Scientist: The target is a tetratricopeptide repeat domain protein from Synechococcales: MEAIRRDACLRNVRLEQLQEQIKRCDAVVEAFPDDPAPRNDRYLLHSLAGNDKAACQDLRQAAKLAKAIPAERLDPQLRSDLEVRQQLCDPAGPAGAPAP

The starting binder is a nanobody: EVQLVESGGGLVQPGGSLTLSCAASGSTSSIEVMAWYRQAPGKKRELVAGIFRSGRALYMDSVKGRFTISRDNAKNSVYLQMNSLRAEDTAVYYCTANNMSSRDVPGRRYWGQGTLVTVSS

Predicted structure:
């Protein structure tokens, strides 16, 4: 089996095969379980497929994983994307302390 | 509730062009993706193109290079520029938008009423 790329979830997406592309995202998330980026990618495909609960589950987990990464090591674009998308999934915002 | 209003369909000759427009109104703050589907007579509805809030776009293979989806987040609107139209592009085109689930409101996919595109000589 060839090594799984971190970005394979959104590489060469074919809309005719959206369900198969989501399965590829499953493999990427499983291969990189501590990386928030593959879950952010699967969120996009789930949202396109209309799987809104699965999309927001991925987003909440990606946000949780991102909190475990020091801010200077987290891709600033990914941090910004996660913040915006949290508002889409939870528009009132979670209760509690502000994000680090 | 989200309301979608499509426009721009019509009759066009092969090789011609059309621009479809769709405006979303109502509770639009949780929309990540807007998309175009089409359904030809006797065929299953198919996803033609989708665009995310960031502007990233995805297309079905048969329309790549001919169709361009674009989005104006400030207007909650999506557009489909269709060039080099072929007879097989004849279909009713539907605009869709998905709002994401929240604590109080389940996520839903909303559909417009459709706009007919006919490609015929």
């Amino acid at each position: 089996m060839e090594a799984i790329r971190r970005d394979a979830c959104l590489r060469n997406v074919r809309l005719e095969q959206l369900q198969e592309q989501i399965k590829r995202c499953d493999a990427v998330v499983e291969a990189f379980p501590d990386d928030p980026a593959p879950r952010n990618d699967r969120y996009l495909l789930h949202s396109l497929a209309g799987n809104d609960k699965a999309a927001c589950q991925d987003l909440r987990q990606a946000a949780k994983l991102a909190k475990a990464i020091p801010a200077e090591r987290l891709d600033p674009q990914l941090r910004s994307d996660l913040e915006v998308r949290q508002q889409l999934c939870d528009p009132a915002g979670p209760a509690g302390a502000p994000a680090p | 509730e989200v309301q979608l209003v499509e426009s721009g369909g019509g009759l066009v000759q092969p090789g011609g062009s059309l621009t479809l427009s769709c405006a979303a109104s109502g509770s639009t703050s949780s929309i990540e993706v807007m998309a175009w589907y089409r359904q030809a007579p006797g065929k299953k509805r198919e996803l033609v193109a989708g665009i995310f809030r960031s502007g990233r776009a995805l297309y079905m293979d048969s329309v790549k290079g001919r169709f361009t989806i674009s989005r104006d987040n400030a207007k909650n609107s999506v557009y489909l520029q269709m060039n080099s139209l072929r007879a097989e592009d004849t279909a009713v085109y539907y605009c869709t938008a998905n709002n994401m689930s929240s604590r109080d409101v389940p996520g839903r996919r909303y559909w417009g009423q459709g706009t007919l595109v006919t490609v015929s000589s």

Where do they meet?

Colleague: All structures and outcomes here are computed predictions, untested by experiment. Numbering runs sequentially along each chain, without an antibody scheme. The binder's three CDR loops gather around a helical surface that includes target Y43, L44, S47, L48, R85 and L88. Its CDR2 and framework also meet a target loop running from L10 to E16. Each step modifies the best design so far, the parent.

Scientist: What does G50L do in the binder's CDR2?

Colleague: The variant is far inferior by the score. Binder G50 only grazes target L15 and L48, and with leucine no reliable pose emerges. There may be no room for a large side chain here.

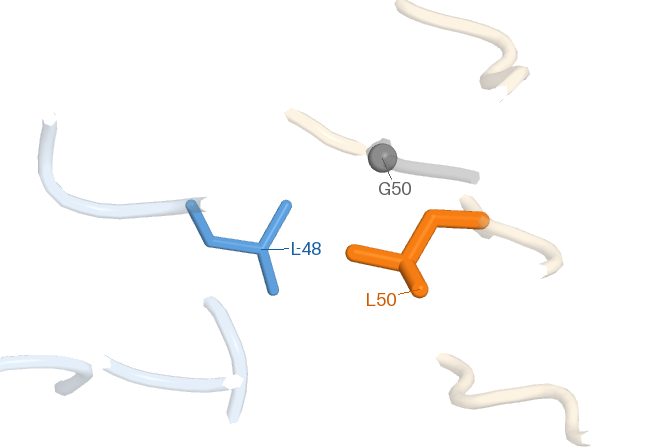
G50L beside target L48, with the old residue in gray, the new in orange and the target in blue. These views use one predicted model apiece and draw its polar contacts as dashes; the text counts only contacts that most of the models share.

Scientist: And S29W/I31E/R109K, in CDR1 and CDR3?

Colleague: Binding is much less likely, by the model. Binder R109 hydrogen-bonds to the backbone of target L48, whereas lysine hardly reaches that residue. In CDR1, W29 only brushes target P94 and E31 finds no lasting partner. Binder F52 also loses target L48, and binder M100 loses target C56. No single substitution can be blamed.

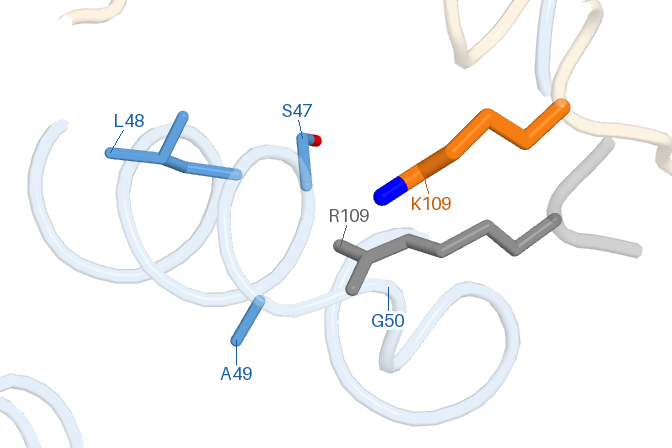
R109K with target S47, L48, A49 and G50.

Scientist: What about N98V/S102T/R109T, all in CDR3?

Colleague: It is far inferior by the score, with no dependable pose. In the parent, N98 and R109 hydrogen-bond to the target backbone at S47 and L48, while S102 rests on target P91. Valine's side chain cannot hydrogen-bond and threonine lacks arginine's reach, so both bonds are plausibly lost.

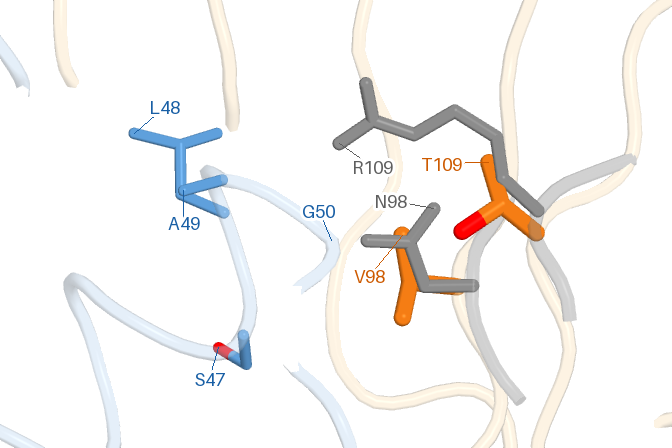
R109T and N98V laid onto the parent's pose, near target S47 to G50.

Scientist: How does S30D/R56K/Y59M fare, across CDR1 and CDR2?

Colleague: By the model, it is much less likely to bind. Binder K56 still lies against target L10 but lacks arginine's hydrogen bond to its backbone. Binder positions 30 and 59 remain marginal. Packing of binder D61 on target R14 and binder M100 on target S47 also disappears, so the damage may be distributed.

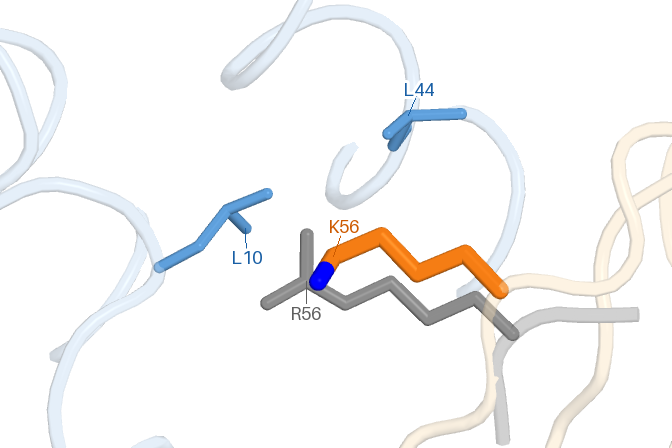
R56K with target L10 and L44.

Scientist: And Y59F alone, in CDR2?

Colleague: That is superior by the score and becomes the parent. Tyrosine skims target L15; phenylalanine, the same ring without the hydroxyl, skims V13 and R14 too. It may settle more comfortably beside this target loop, though such light contacts explain little.

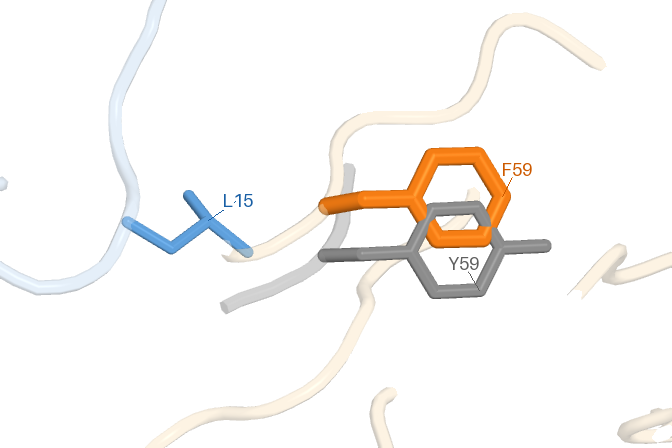
Y59F beside target L15.

Scientist: What comes of A35Y/S54R/S101I, one in each CDR?

Colleague: The design is far inferior by the score and cannot be placed confidently. Tyrosine may crowd target L48, which binder A35 just reaches. Arginine brings positive charge near target R85, and isoleucine replaces a small polar residue lying against target D52. Any of these could contribute.

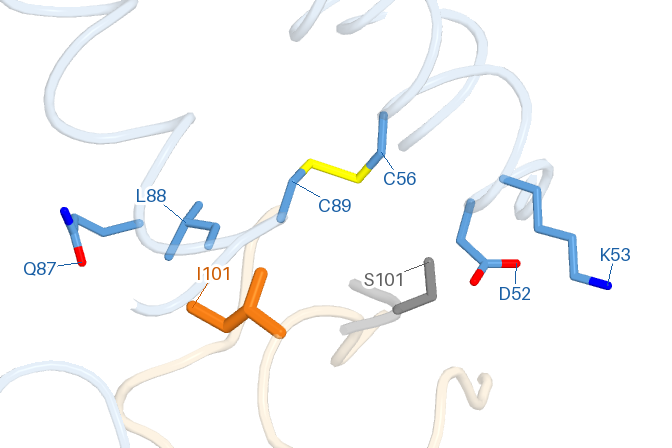
S101I laid onto the parent's pose, near target D52, C56 and C89.

Scientist: What about V33I in CDR1?

Colleague: It makes binding much less likely, by the model. Binder V33 sits against target S47 and L48, and one extra methylene leaves no convincing pose. That suggests a very close fit against the helix.

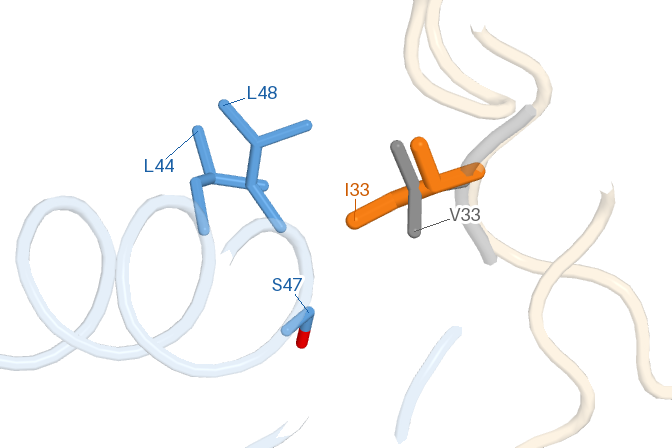
V33I with target L44, S47 and L48.

Scientist: And N98T/S101G/G107D in CDR3?

Colleague: By the score it is far inferior, and its pose is uncertain. Threonine may fall short of the bond that binder N98 makes to target S47. Binder S101 and G107 both contact target D52, the latter through a backbone hydrogen bond, so an aspartate at 107 could be repelled. This step doesn't separate the effects.

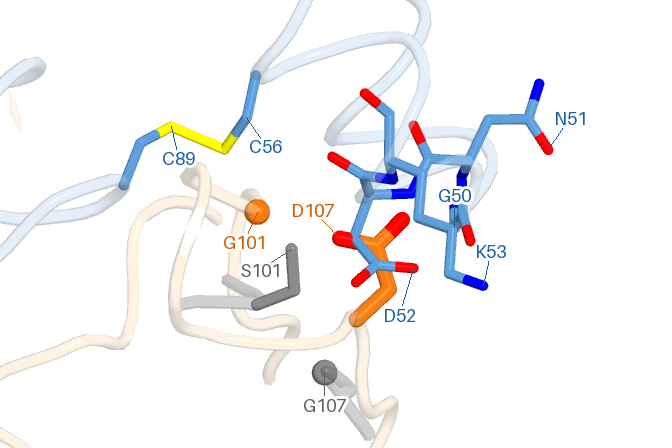
S101G and G107D laid onto the parent's pose, near target N51, D52 and K53.

Scientist: What does G50I do in CDR2?

Colleague: The variant is much less likely to bind, by the model. As with leucine, glycine's faint contacts with target L15 and L48 give way to an unreliable pose. Two differently branched side chains now point to a shortage of space.

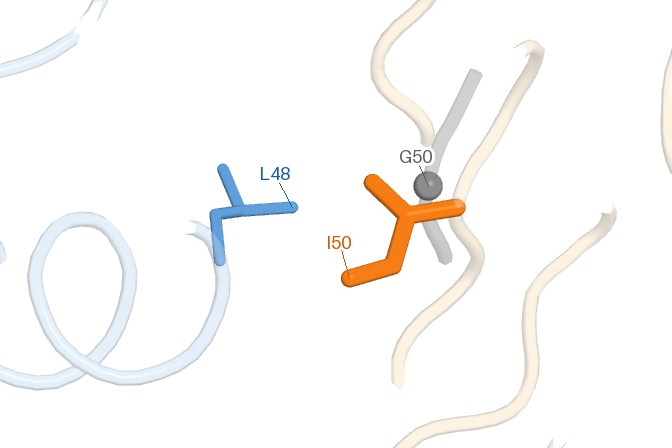
G50I beside target L48.

Scientist: And G107S in CDR3?

Colleague: It is inferior by the score. Serine still lies against target D52, but glycine's backbone hydrogen bond to it is gone. Glycine may permit a loop conformation that aims this bond properly.

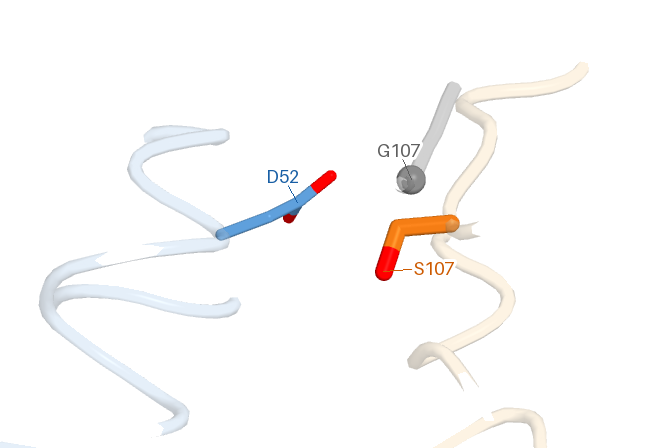
G107S beside target D52.

Scientist: How about E32D/F59Y/M100A, across all three CDRs?

Colleague: The model rates it less likely to bind. Binder D32 keeps the hydrogen bond to target Y43 and the salt bridge to R85. However, methionine spans target S47, D52, C56 and L88, while alanine reaches only L88. Binder Y37 gains a bond to the target backbone and binder K64 loses one. Reduced packing is a plausible cause, but F59Y also reverses an earlier gain.

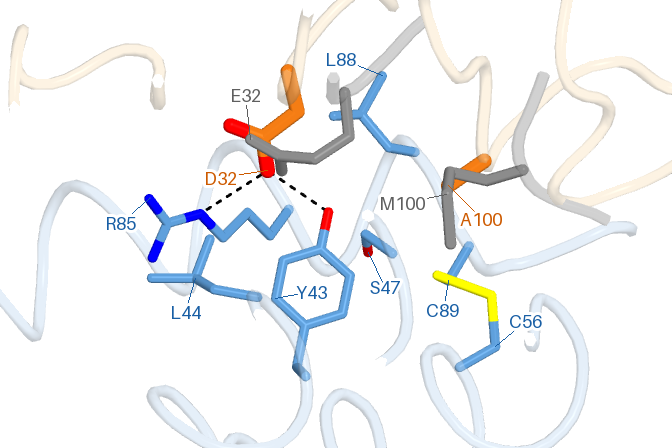
E32D and M100A with target Y43, S47, C56, R85 and L88.

Scientist: And R56M/N98I/R109H, in CDR2 and CDR3?

Colleague: That combination is far inferior by the score. Binder M56 retains contact with target L10, but I98 and H109 have no stable partners. The bonds to the target backbone at S47, L48 and A49 vanish and the pose shifts, suggesting that they help position the nanobody.

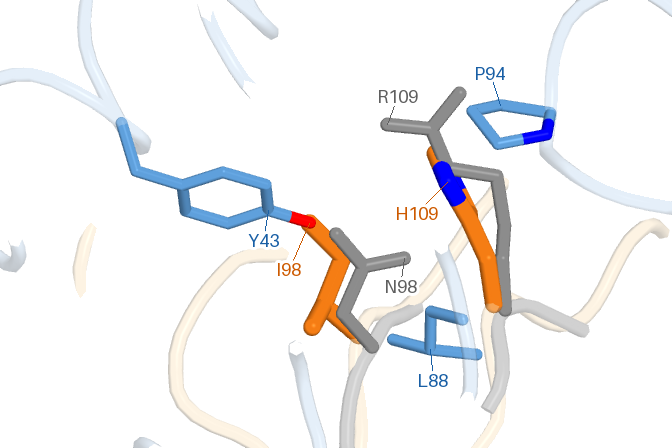
R109H and N98I, with the parent laid onto the new pose, near target Y43, L88 and P94.

Scientist: What does R56F do in CDR2?

Colleague: Binding becomes more likely, by the model, and F56 joins F59 in the parent. Both arginine and phenylalanine lie against target L10. An uncharged aromatic ring is probably a better partner for that leucine.

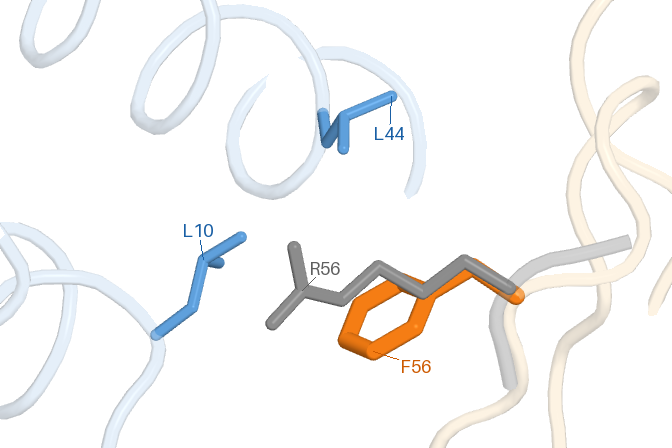
R56F with target L10 and L44.

Scientist: And S101G alone, in CDR3?

Colleague: It is about level by the score, so the parent keeps serine. That serine only grazes target C89, and glycine lightly touches D52, C56 and C89, so little seems to be at stake.

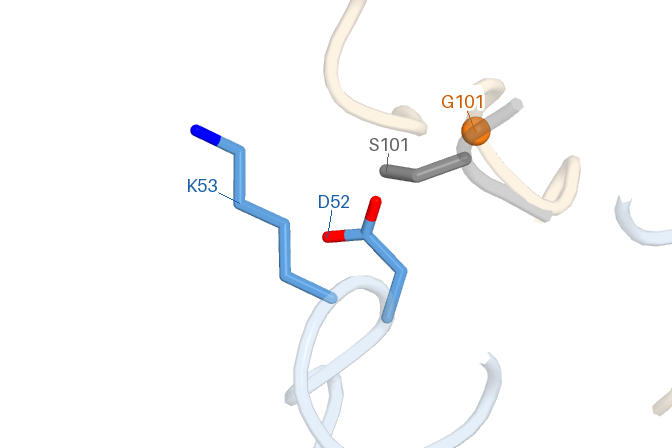
S101G with target D52 and K53.

Scientist: What about E32Q/F56S/R103W, one per CDR?

Colleague: By the model it is far less likely to bind, and no trustworthy pose appears. Glutamine removes the charge that pairs with target R85, and serine removes the ring on target L10. Binder R103 has no steady contact to lose, though tryptophan could disturb its loop. Their separate costs are unknown.

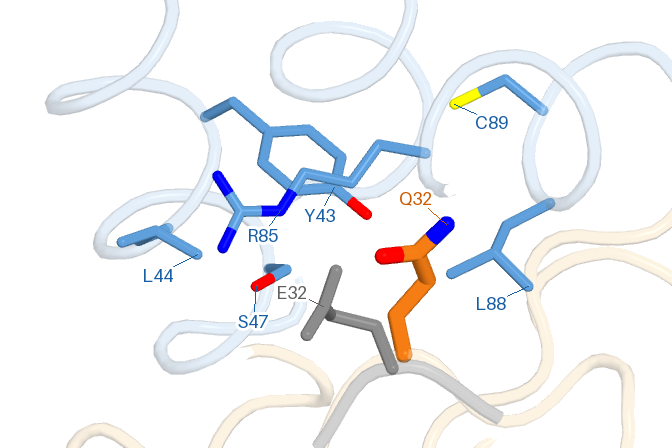
E32Q laid onto the parent's pose, near target Y43, R85 and L88.

Scientist: And S30N/S54D/S102T, again one per CDR?

Colleague: This is superior by the score, and all three carry forward. Each replaces a serine with only slight contact. Binder N30 now rests on target L88, T102 meets target P91, and D54 forms a salt bridge with target R85, despite the like charge of target D81 nearby. The credit belongs to the set.

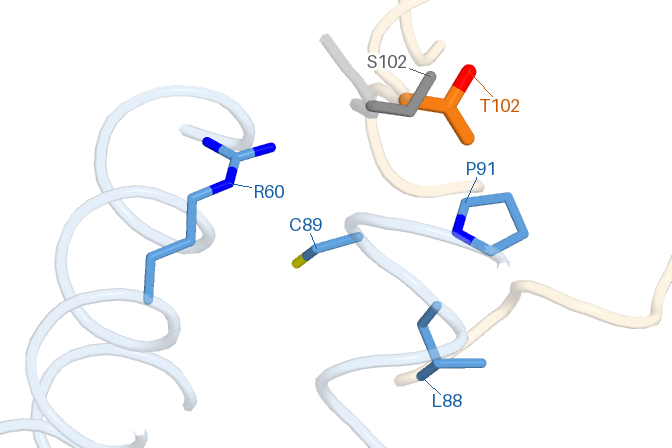
S102T with target R60, L88, C89 and P91.

Scientist: What does S101G do in this parent's CDR3?

Colleague: It is about as likely to bind, by the model, and serine stays. Binder S101 now packs against target D52 and hydrogen-bonds to it through both side chain and backbone. Glycine keeps just the backbone bond, which suggests that the side chain adds little.

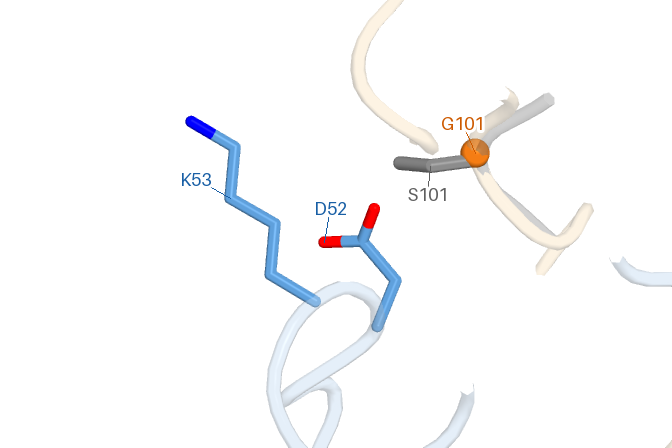
S101G beside target D52 and K53.

Scientist: And L58I in CDR2?

Colleague: By the score, it is inferior. Both isomers contact target V13 and L15, but binder D61 stops packing against target R14. Branching closer to the backbone may nudge the neighbouring framework out of place.

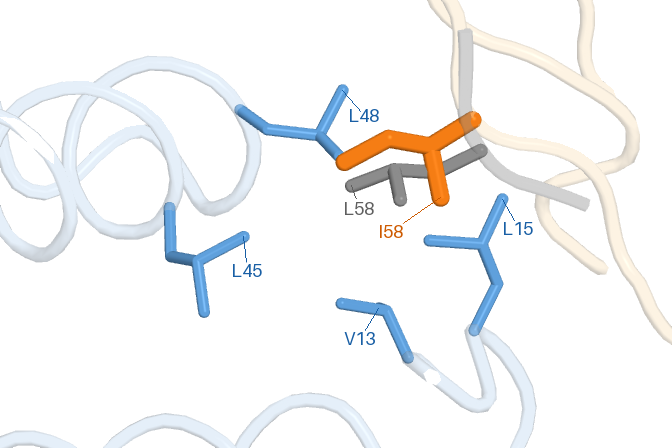
L58I with target V13, L15, L45 and L48.

Scientist: How does N98Q/M100L/S101G fare in CDR3?

Colleague: Binding is much less likely, by the model. Binder Q98 keeps the bond to target S47, but L100 retains only target Y43 and L88, losing S47, D52 and C56. Binder G101 makes no bond to target D52, and binder N30 and V33 lose packing too. Since S101G alone is neutral, suspicion falls on the other two substitutions or the combination.

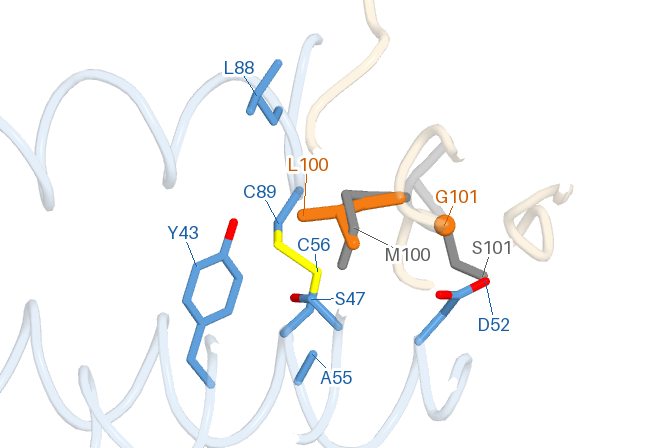
M100L and S101G with target Y43, S47, D52, C56 and L88.

Scientist: Which design comes out best?

Colleague: The one carrying S30N/S54D/R56F/Y59F/S102T, far superior to the start by the score and with a confidently predicted interface: EVQLVESGGGLVQPGGSLTLSCAASGSTSNIEVMAWYRQAPGKKRELVAGIFRDGFALFMDSVKGRFTISRDNAKNSVYLQMNSLRAEDTAVYYCTANNMSTRDVPGRRYWGQGTLVTVSS

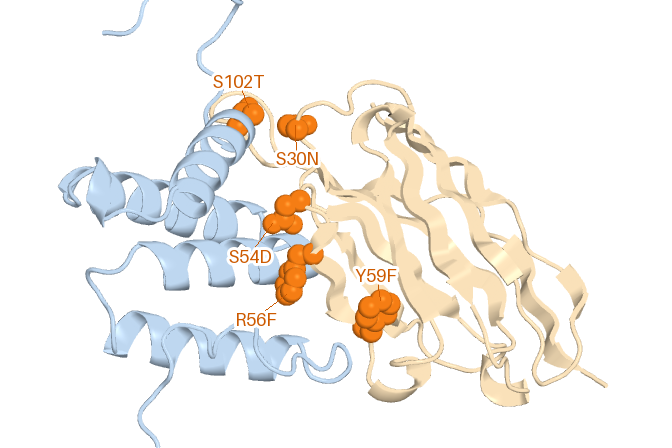
The final complex, with the target pale blue, the binder pale orange and the substituted side chains as orange spheres.

Scientist: So what does this target want from a binder?

Colleague: The predictions favor closely fitted hydrophobic residues: binder V33 and F52 against target L48, a long, flexible M100 between the target's helices, and F56, L58 and F59 along the target loop from L10 to L15.

Around these, they favor acidic binder residues at 32 and 54 facing target R85, and at 61 facing target R14. Binder N98 and R109 supply hydrogen bonds to the target backbone at S47 and L48, while modest polar residues at 30 and 102 meet target L88 and P91. The evidence for these polar positions and M100 comes from contacts and grouped substitutions, and F52 and D61 are never varied.

The predictions disfavor bulk at binder position 50, replacing binder G107, and combinations that strip away CDR3's hydrogen bonds or packing. Even isoleucine at binder 33 or 58 lowers the predicted chance of binding, so a hydrophobic side chain here also needs a matching shape.